User: The target is the urease accessory protein UreE from Pseudomonadota.

Target sequence: MDEFTQIVGDADKVGGVSDTLFLEYAKREKTRLKAVLDSGESIGIKLPRGTVVRGGDHLWSESGRVILVSAAEEPVSTAYSDNPELLARIAYHLGNRHVWVQVGPAWVRYLTDHVLDDMVWGLGCEPVNENAPFEPEGGAYHVHSHEH

Starting binder sequence: NLGSYFSEEDRERLRSKFERIARKYSGEDPRIIYYLMLQAVFSILRERGYSKEEMKEVKRELRKIEDLSSKEEVLDAYIDLVSER

This is the structural model for those sequences.
């Protein structure tokens, strides 16, 4: 079973991308897992601890292969608003519950959960349930919250 | 027919919001523009005290234009729908 051990840049893709790996965010946050490529080939992922793989990242194996990681579509809820104070309030309350939150232009997104959807509605926004790639904010606050 | 949900003042507020949204987010996917305008509609309905059931009816009518492919089509469709009698 081929093992992919590094995220690589554009220069390392000269021979081309041999296959694609579709993964939901929860799996892209893991550094050690087995996965199945789009071709059906089983592979291993072994990345340094703390690595988060994003859609568009390329992984390299010691066999010399490069694969593309794509963020799989998954059930998400998106709150759309042109009111920046409302979006900030929504993001604050989601973050206070330690929910992964993706921030976009005039919207915030989280994994679909009807309790969270009810909370967002109560704040003044009807969230949209949809399937989309999910790329939540990184863990900068995670690193600092427990070091004191 | 969504015109009965809105006073003339509401329609003018919505038109102003829709035009601003279309300009401000002109570089975004029309789907984002659609949902921003939908939220503007819901904001006024909440302000007027409409029930969730009434808001679902409005959403159902607005879903008919969800798949429009340009900001201009989305803008024109929203303006037409909130103005119809």
């Amino acid at each position: 079973m081929d093992e992919f051990t590094q995220i690589v840049g554009d220069a390392d893709k000269v021979g081309g991308v041999s296959d694609t790996l579709f993964l939901e965010y929860a799996k892209r946050e893991k550094t050690r897992l087995k996965a199945v490529l789009d071709s059906g080939e089983s592979i291993g992922i072994k990345l340094p601890r703390g690595t988060v793989v994003r859609g568009g990242d390329h992984l390299w194996s010691e066999s010399g292969r490069v694969i593309l990681v794509s963020a799989a579509e998954e059930p998400v809820s998106t709150a759309y608003s042109d009111n920046p104070e409302l979006l900030a309030r929504i993001a604050y309350h989601l973050g206070n519950r330690h929910v992964w939150v993706q921030v976009g232009p005039a919207w915030v997104r989280y994994l679909t959960d009807h309790v969270l959807d009810d909370m967002v509605w109560g704040l003044g926004c009807e969230p949209v349930n949809e399937n989309a790639p999910f790329e939540p904010e990184g863990g900068a606050y995670h690193v600092h919250s427990h070091e004191h | 027919n969504l015109g009965s949900y809105f006073s003339e003042e509401d329609r003018e507020r919505l038109r102003s919001k829709f035009e601003r949204i279309a300009r401000k987010y002109s570089g975004e996917d029309p789907r984002i523009i659609y949902y921003l305008m939908l939220q503007a509609v819901f904001s006024i309905l909440r302000e007027r005290g409409y029930s969730k059931e009434e808001m679902k009816e409005v959403k159902r009518e607005l879903r008919k234009i969800e798949d429009l492919s340009s900001k201009e089509e989305v803008l024109d469709a929203y303006i037409d729908l909130v103005s119809e009698r």

Expert: All structures and binding effects discussed here are predicted by computation rather than measured in a laboratory.

User: The first step combines R20->K, Y35->D and L36->T in the binder. Is that better, worse or a tie?

Expert: Worse, by prediction, so the starting design remains the parent, the design to beat. Binder K20 drops arginine's salt bridge to target D82, though binder K17 takes one up. In helix 2, D35 keeps target Y80 but loses V128, while T36 keeps S81 and trades Y80 and A106 for D82. Binder I32 also leaves Y80, and Y25 leaves D82. Smaller, polar side chains probably cover this patch less well, but no single mutation can be blamed.

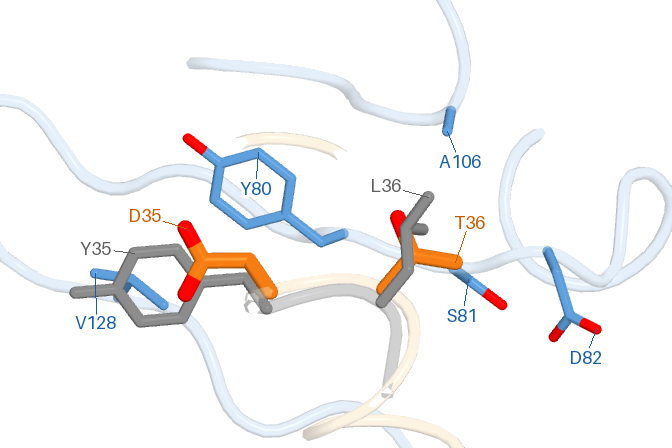
L36->T and Y35->D near target Y80, S81, D82, A106 and V128, with old side chains gray, new ones orange and target residues blue. Here and below, any dashes link polar atoms that lie close in one sampled model; the text follows the consensus of the predictions, so the two can differ.

User: Does K52->A weaken or strengthen the association?

Expert: It weakens the predicted association and is discarded. The lysine, in binder helix 3, lies against target W121, whereas alanine makes no lasting contact. A methyl group is probably too short to reach the ring.

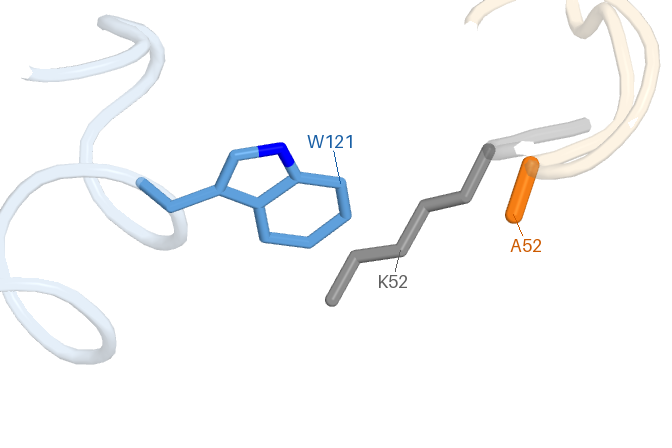
K52->A beside target W121.

User: Does L36->I help or hurt?

Expert: Neither, in the prediction, so the parent stays. Binder L36 touches target Y80, S81 and A106, and isoleucine keeps A106 while exchanging the others for D82. The two side chains are equally large and hydrophobic, which may explain the even trade.

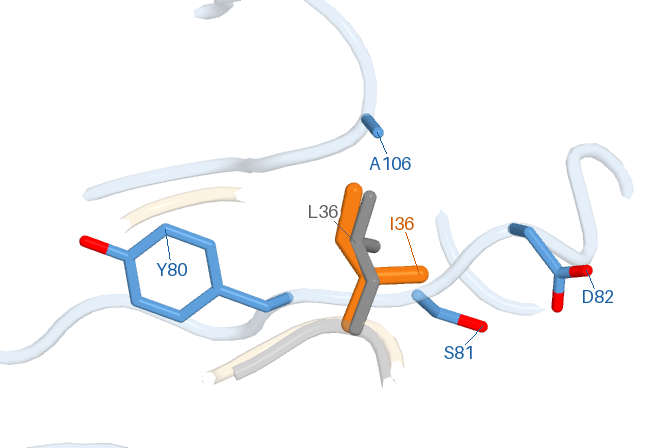
L36->I with target Y80, S81, D82 and A106.

User: Would K52->R disrupt binding?

Expert: No, it enhances predicted binding, and this variant becomes the parent. Arginine still rests on target W121 and adds salt bridges to target D118 and E126. Binder M55 now meets W121 too. Together with the alanine result, this suggests that the position rewards reach and a broad, positively charged tip able to engage the acids around the tryptophan.

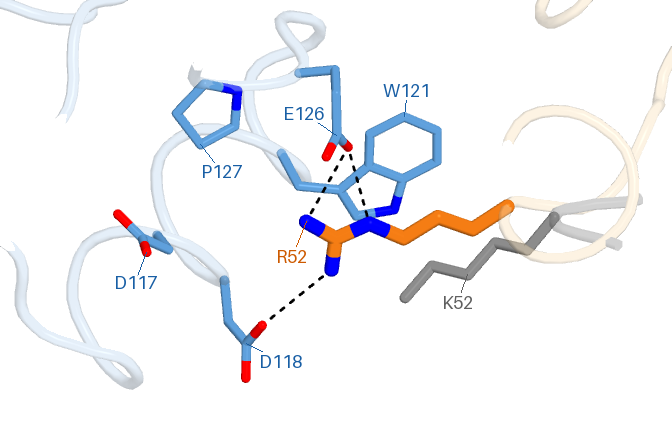
K52->R among target D117, D118, W121 and E126.

User: How would you tag R20->H, Y35->W and R46->I together?

Expert: Far worse in the prediction, and they are dropped. The binder adopts a different pose. Its H20 has no bridge to target D82, and its W35 sits against target A88, A91, V103 and Y141 instead of Y80 and V128. Binder R46 lay against target W121 and G124 and hydrogen-bonded to the W121 backbone, which an isoleucine side chain cannot do, and I46 ends up at target P105. Lost polar anchors or tryptophan's bulk could each contribute to the move.

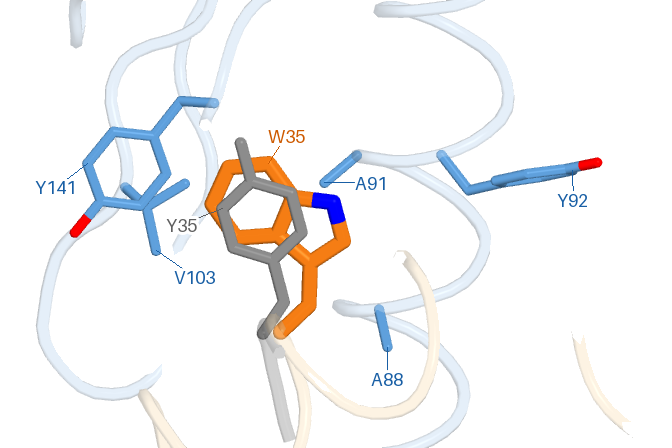
Y35->W near target A88, A91, V103 and Y141, with the old binder overlaid on the new pose.

User: With R52 in place, does L36->I weaken or strengthen the association?

Expert: It is predicted to do neither, and leucine stays. As before, isoleucine holds target A106 and swaps Y80 and S81 for D82. The arginine in helix 3 apparently has little bearing on this exchange.

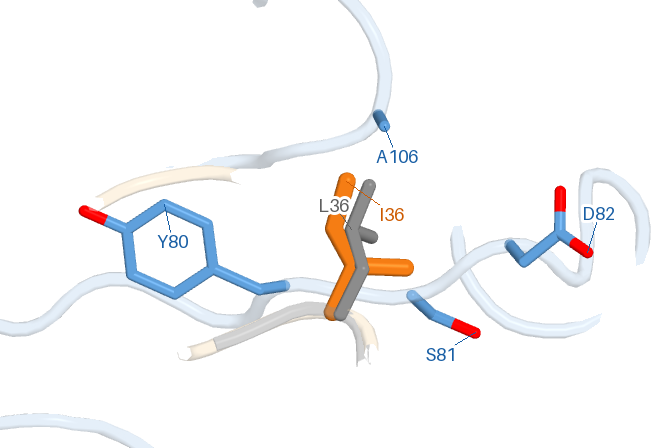
L36->I in the R52 parent, with target Y80, S81, D82 and A106.

User: Do Y25->F, Y35->N and Q39->N help or hurt?

Expert: Neither, as modelled, so they are not kept. Binder F25 still touches target D82 and A106, but lacks the hydroxyl that hydrogen-bonds to D82 in the parent. Binder N35 retains target Y80 without V128. The shorter N39 keeps target Y80 and S81, but loses C125 and glutamine's hydrogen bonds to the backbone of G124 and E126. A bridge from binder K24 to D82 also goes. The contacts do not explain why so much loss leaves a tie.

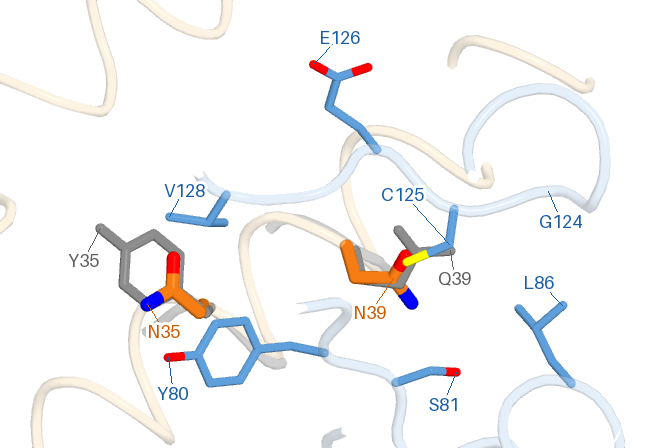
Q39->N and Y35->N near target Y80, S81, G124, C125, E126 and V128.

User: Would R31->K disrupt binding?

Expert: No, predicted binding looks undisturbed, and the parent is retained. In binder helix 2, either side chain forms a salt bridge with target E130, as suits two long, positively charged residues.

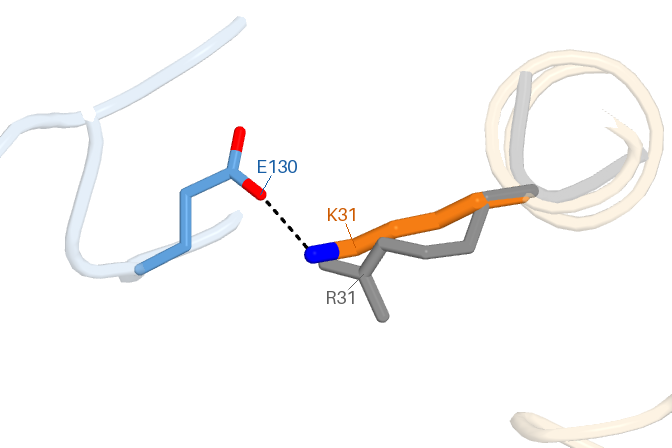
R31->K opposite target E130.

User: Is R46->Y better, worse or a tie?

Expert: Far worse by prediction, so arginine stays. Tyrosine still touches target G124 and finds a hydrogen bond to the backbone of G122, but it gives up both the packing against W121 and the bond to its backbone. This lone mutation shows that binder position 46 matters. Arginine's flexible stem and hydrogen-donating tip probably fit the end of this target helix in a way a rigid ring cannot.

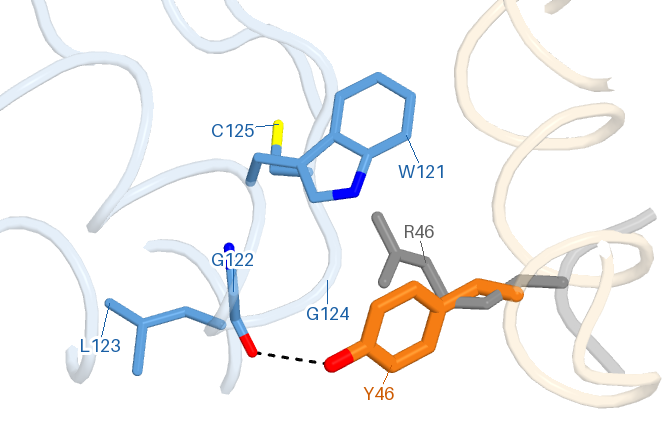
R46->Y beside target W121, G122 and G124.

User: Does R31->N weaken or strengthen the association?

Expert: Neither, according to the prediction, and it is not adopted. The short, neutral asparagine loses the salt bridge to target E130 and gains nothing in its place. Since lysine and asparagine both tie with arginine, that bridge seems to contribute little.

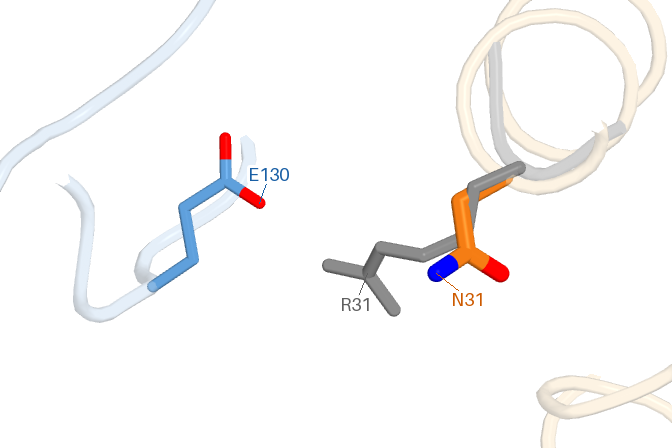
R31->N opposite target E130.

User: Do R20->E, Y25->F and E28->D help or hurt?

Expert: They hurt predicted binding and are set aside. Binder E20 puts a negative charge near target D82, where arginine made a salt bridge. Binder F25 keeps its packing but loses the hydrogen bond to D82, and the shorter D28 no longer reaches target P105. Binder K17 gains a bridge to D82 as K24 loses one. Charge repulsion is a plausible cause, particularly as F25 appeared in an earlier tie, but it is not isolated here.

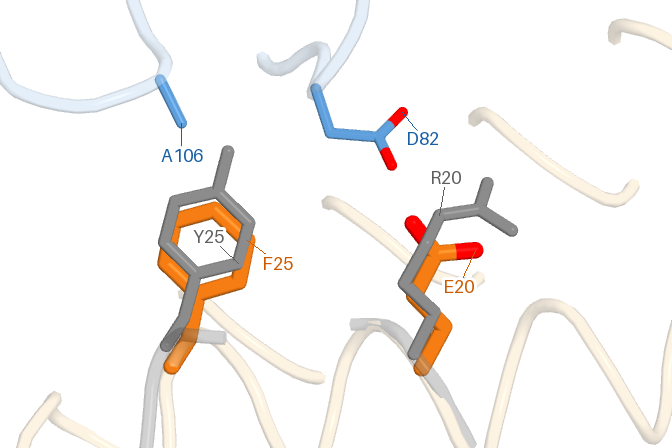
Y25->F and R20->E near target D82 and A106.

User: Would K17->R, Y35->H and L36->I disrupt binding?

Expert: No, they are predicted to enhance it, and all three pass into the new parent. In helix 1, binder R17 forms a salt bridge with target D82, where the parent's lysine had no stable partner, while binder K24 and Y25 let go of D82. Binder H35 preserves tyrosine's contacts with target Y80 and V128 using a smaller ring. I36 trades target S81 for D82 and holds A106 and, this time, Y80. Isoleucine alone only tied, so the gain may come from the new bridge, the histidine or the combination.

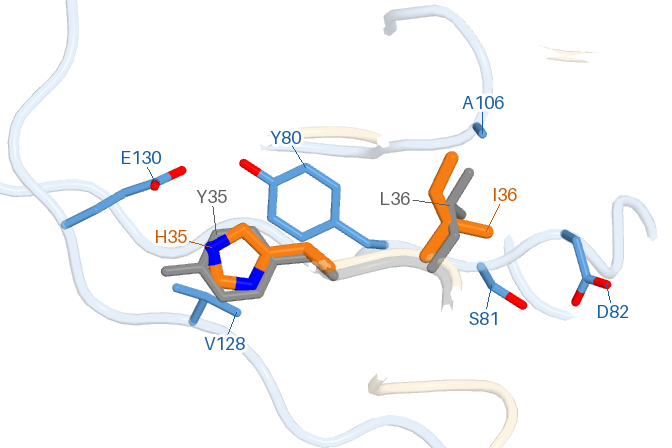
L36->I and Y35->H with target Y80, S81, D82, A106 and V128.

User: What tag does E28->L get?

Expert: A predicted tie, leaving the parent as it is. From its binder loop, leucine leans on target P105 just as glutamate does, and binder Y25 regains contact with target D82. The proline probably needs only a few side-chain carbons to rest against, whatever the charge.

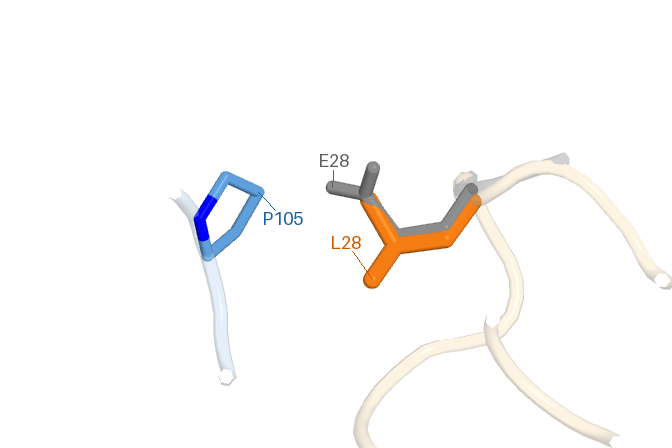
E28->L against target P105.

User: Do S43->A, K59->A and Y78->V weaken or strengthen the association?

Expert: They weaken it in the prediction and are not carried forward. None of these binder positions touches the target consistently, before or after, so the contacts offer no explanation. K59 bridges to target E126 in the starting design, but not in this parent. A loss of positive charge or a change within the binder's own fold is possible, though unproven.

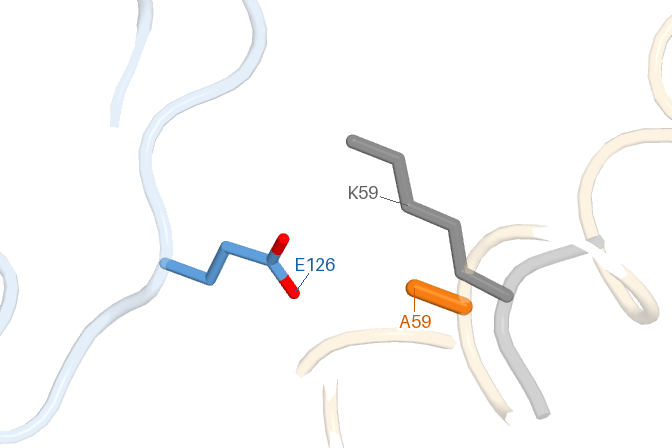
K59->A near target E126.

User: Does S83->M help or hurt?

Expert: Neither, as computed, so serine stays. This position is near the end of binder helix 4, and neither side chain engages the target, leaving methionine's hydrophobic length with no evident use at the interface.

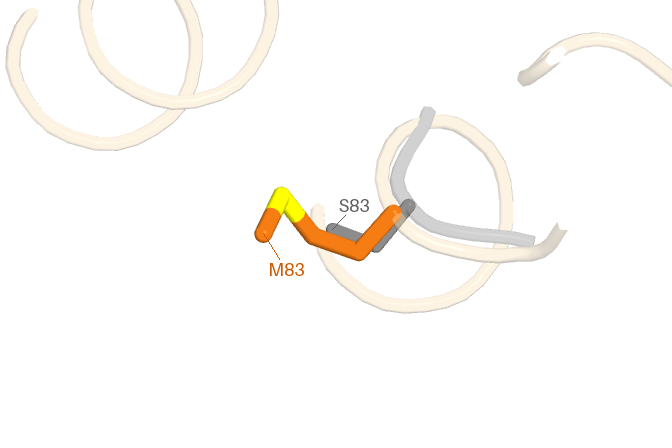
S83->M, with no target residue near enough to draw.

User: Would F18->L, F42->L and E61->R disrupt binding?

Expert: No, modelled binding looks undisturbed, and the parent stands. Binder L42 packs against target E126 as phenylalanine does, suggesting that an aromatic ring is not essential there. Binder positions 18 and 61 have no stable target contact in either form.

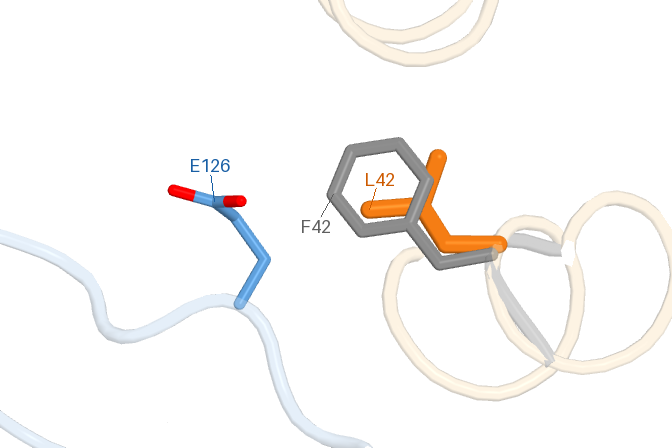
F42->L against target E126.

User: Is S69->K better, worse or a tie?

Expert: A tie by prediction, so it is not kept. The residue lies in a binder loop away from the target, and the added positive charge finds no partner across the interface.

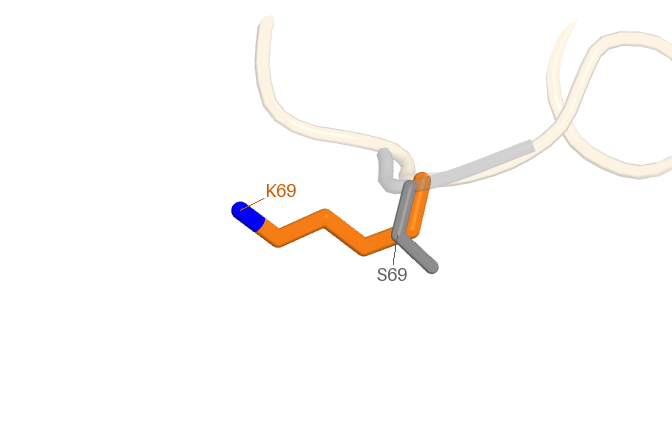
S69->K, with no target residue close enough to show.

User: Which design comes out best overall?

Expert: The one carrying K17->R, Y35->H, L36->I and K52->R. It is predicted to bind far better than the starting design, and its interface is modelled with confidence.

Its sequence is: NLGSYFSEEDRERLRSRFERIARKYSGEDPRIIYHIMLQAVFSILRERGYSREEMKEVKRELRKIEDLSSKEEVLDAYIDLVSER

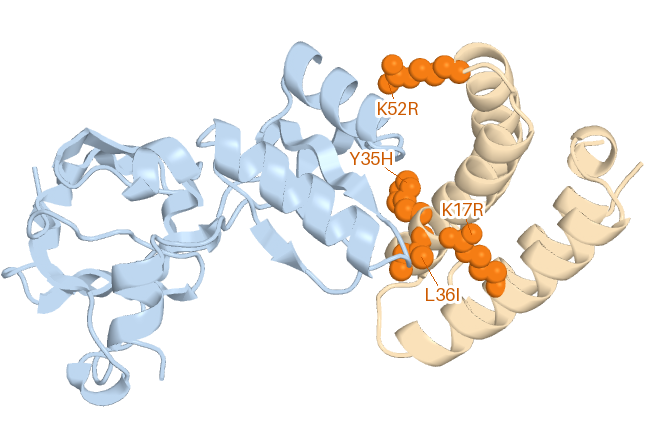
The whole final complex, with the target pale blue, the binder pale orange and side chains that differ from the start as orange spheres.

User: What does this target want from a binder?

Expert: The predictions most clearly favor long, positively charged side chains around target W121. Binder R46 packs there and hydrogen-bonds to the backbone, while R52 lies against the same residue and bridges to target D118 and E126, with M55 alongside. Single mutations support both arginines: tyrosine at 46 is far worse, and at 52 arginine beats lysine, which beats alanine.

Target Y80 is the other hub, covered by binder I32, H35, I36 and Q39. The predictions favor a modest ring at 35 reaching target V128, though asparagine is tolerated in one combination, and either leucine or isoleucine at 36. Binder Q39 adds backbone hydrogen bonds, but these may be dispensable. Near target D82, they favor a positive charge from helix 1, supplied in the best design by R17, with binder I21 packing on D82 and Y25 on target A106. That evidence comes from combined mutations and is less certain.

Binder positions 28, 31 and 42 touch the target but tolerate the substitutions tried, and 69 and 83 appear indifferent. The predictions argue against replacing R46 or shortening R52. More tentatively, they disfavor an acid facing target D82, aspartate at 35 paired with threonine at 36, and tryptophan at 35. They also caution against trimming binder positions 43, 59 and 78 together, since residues without a steady target contact can still matter.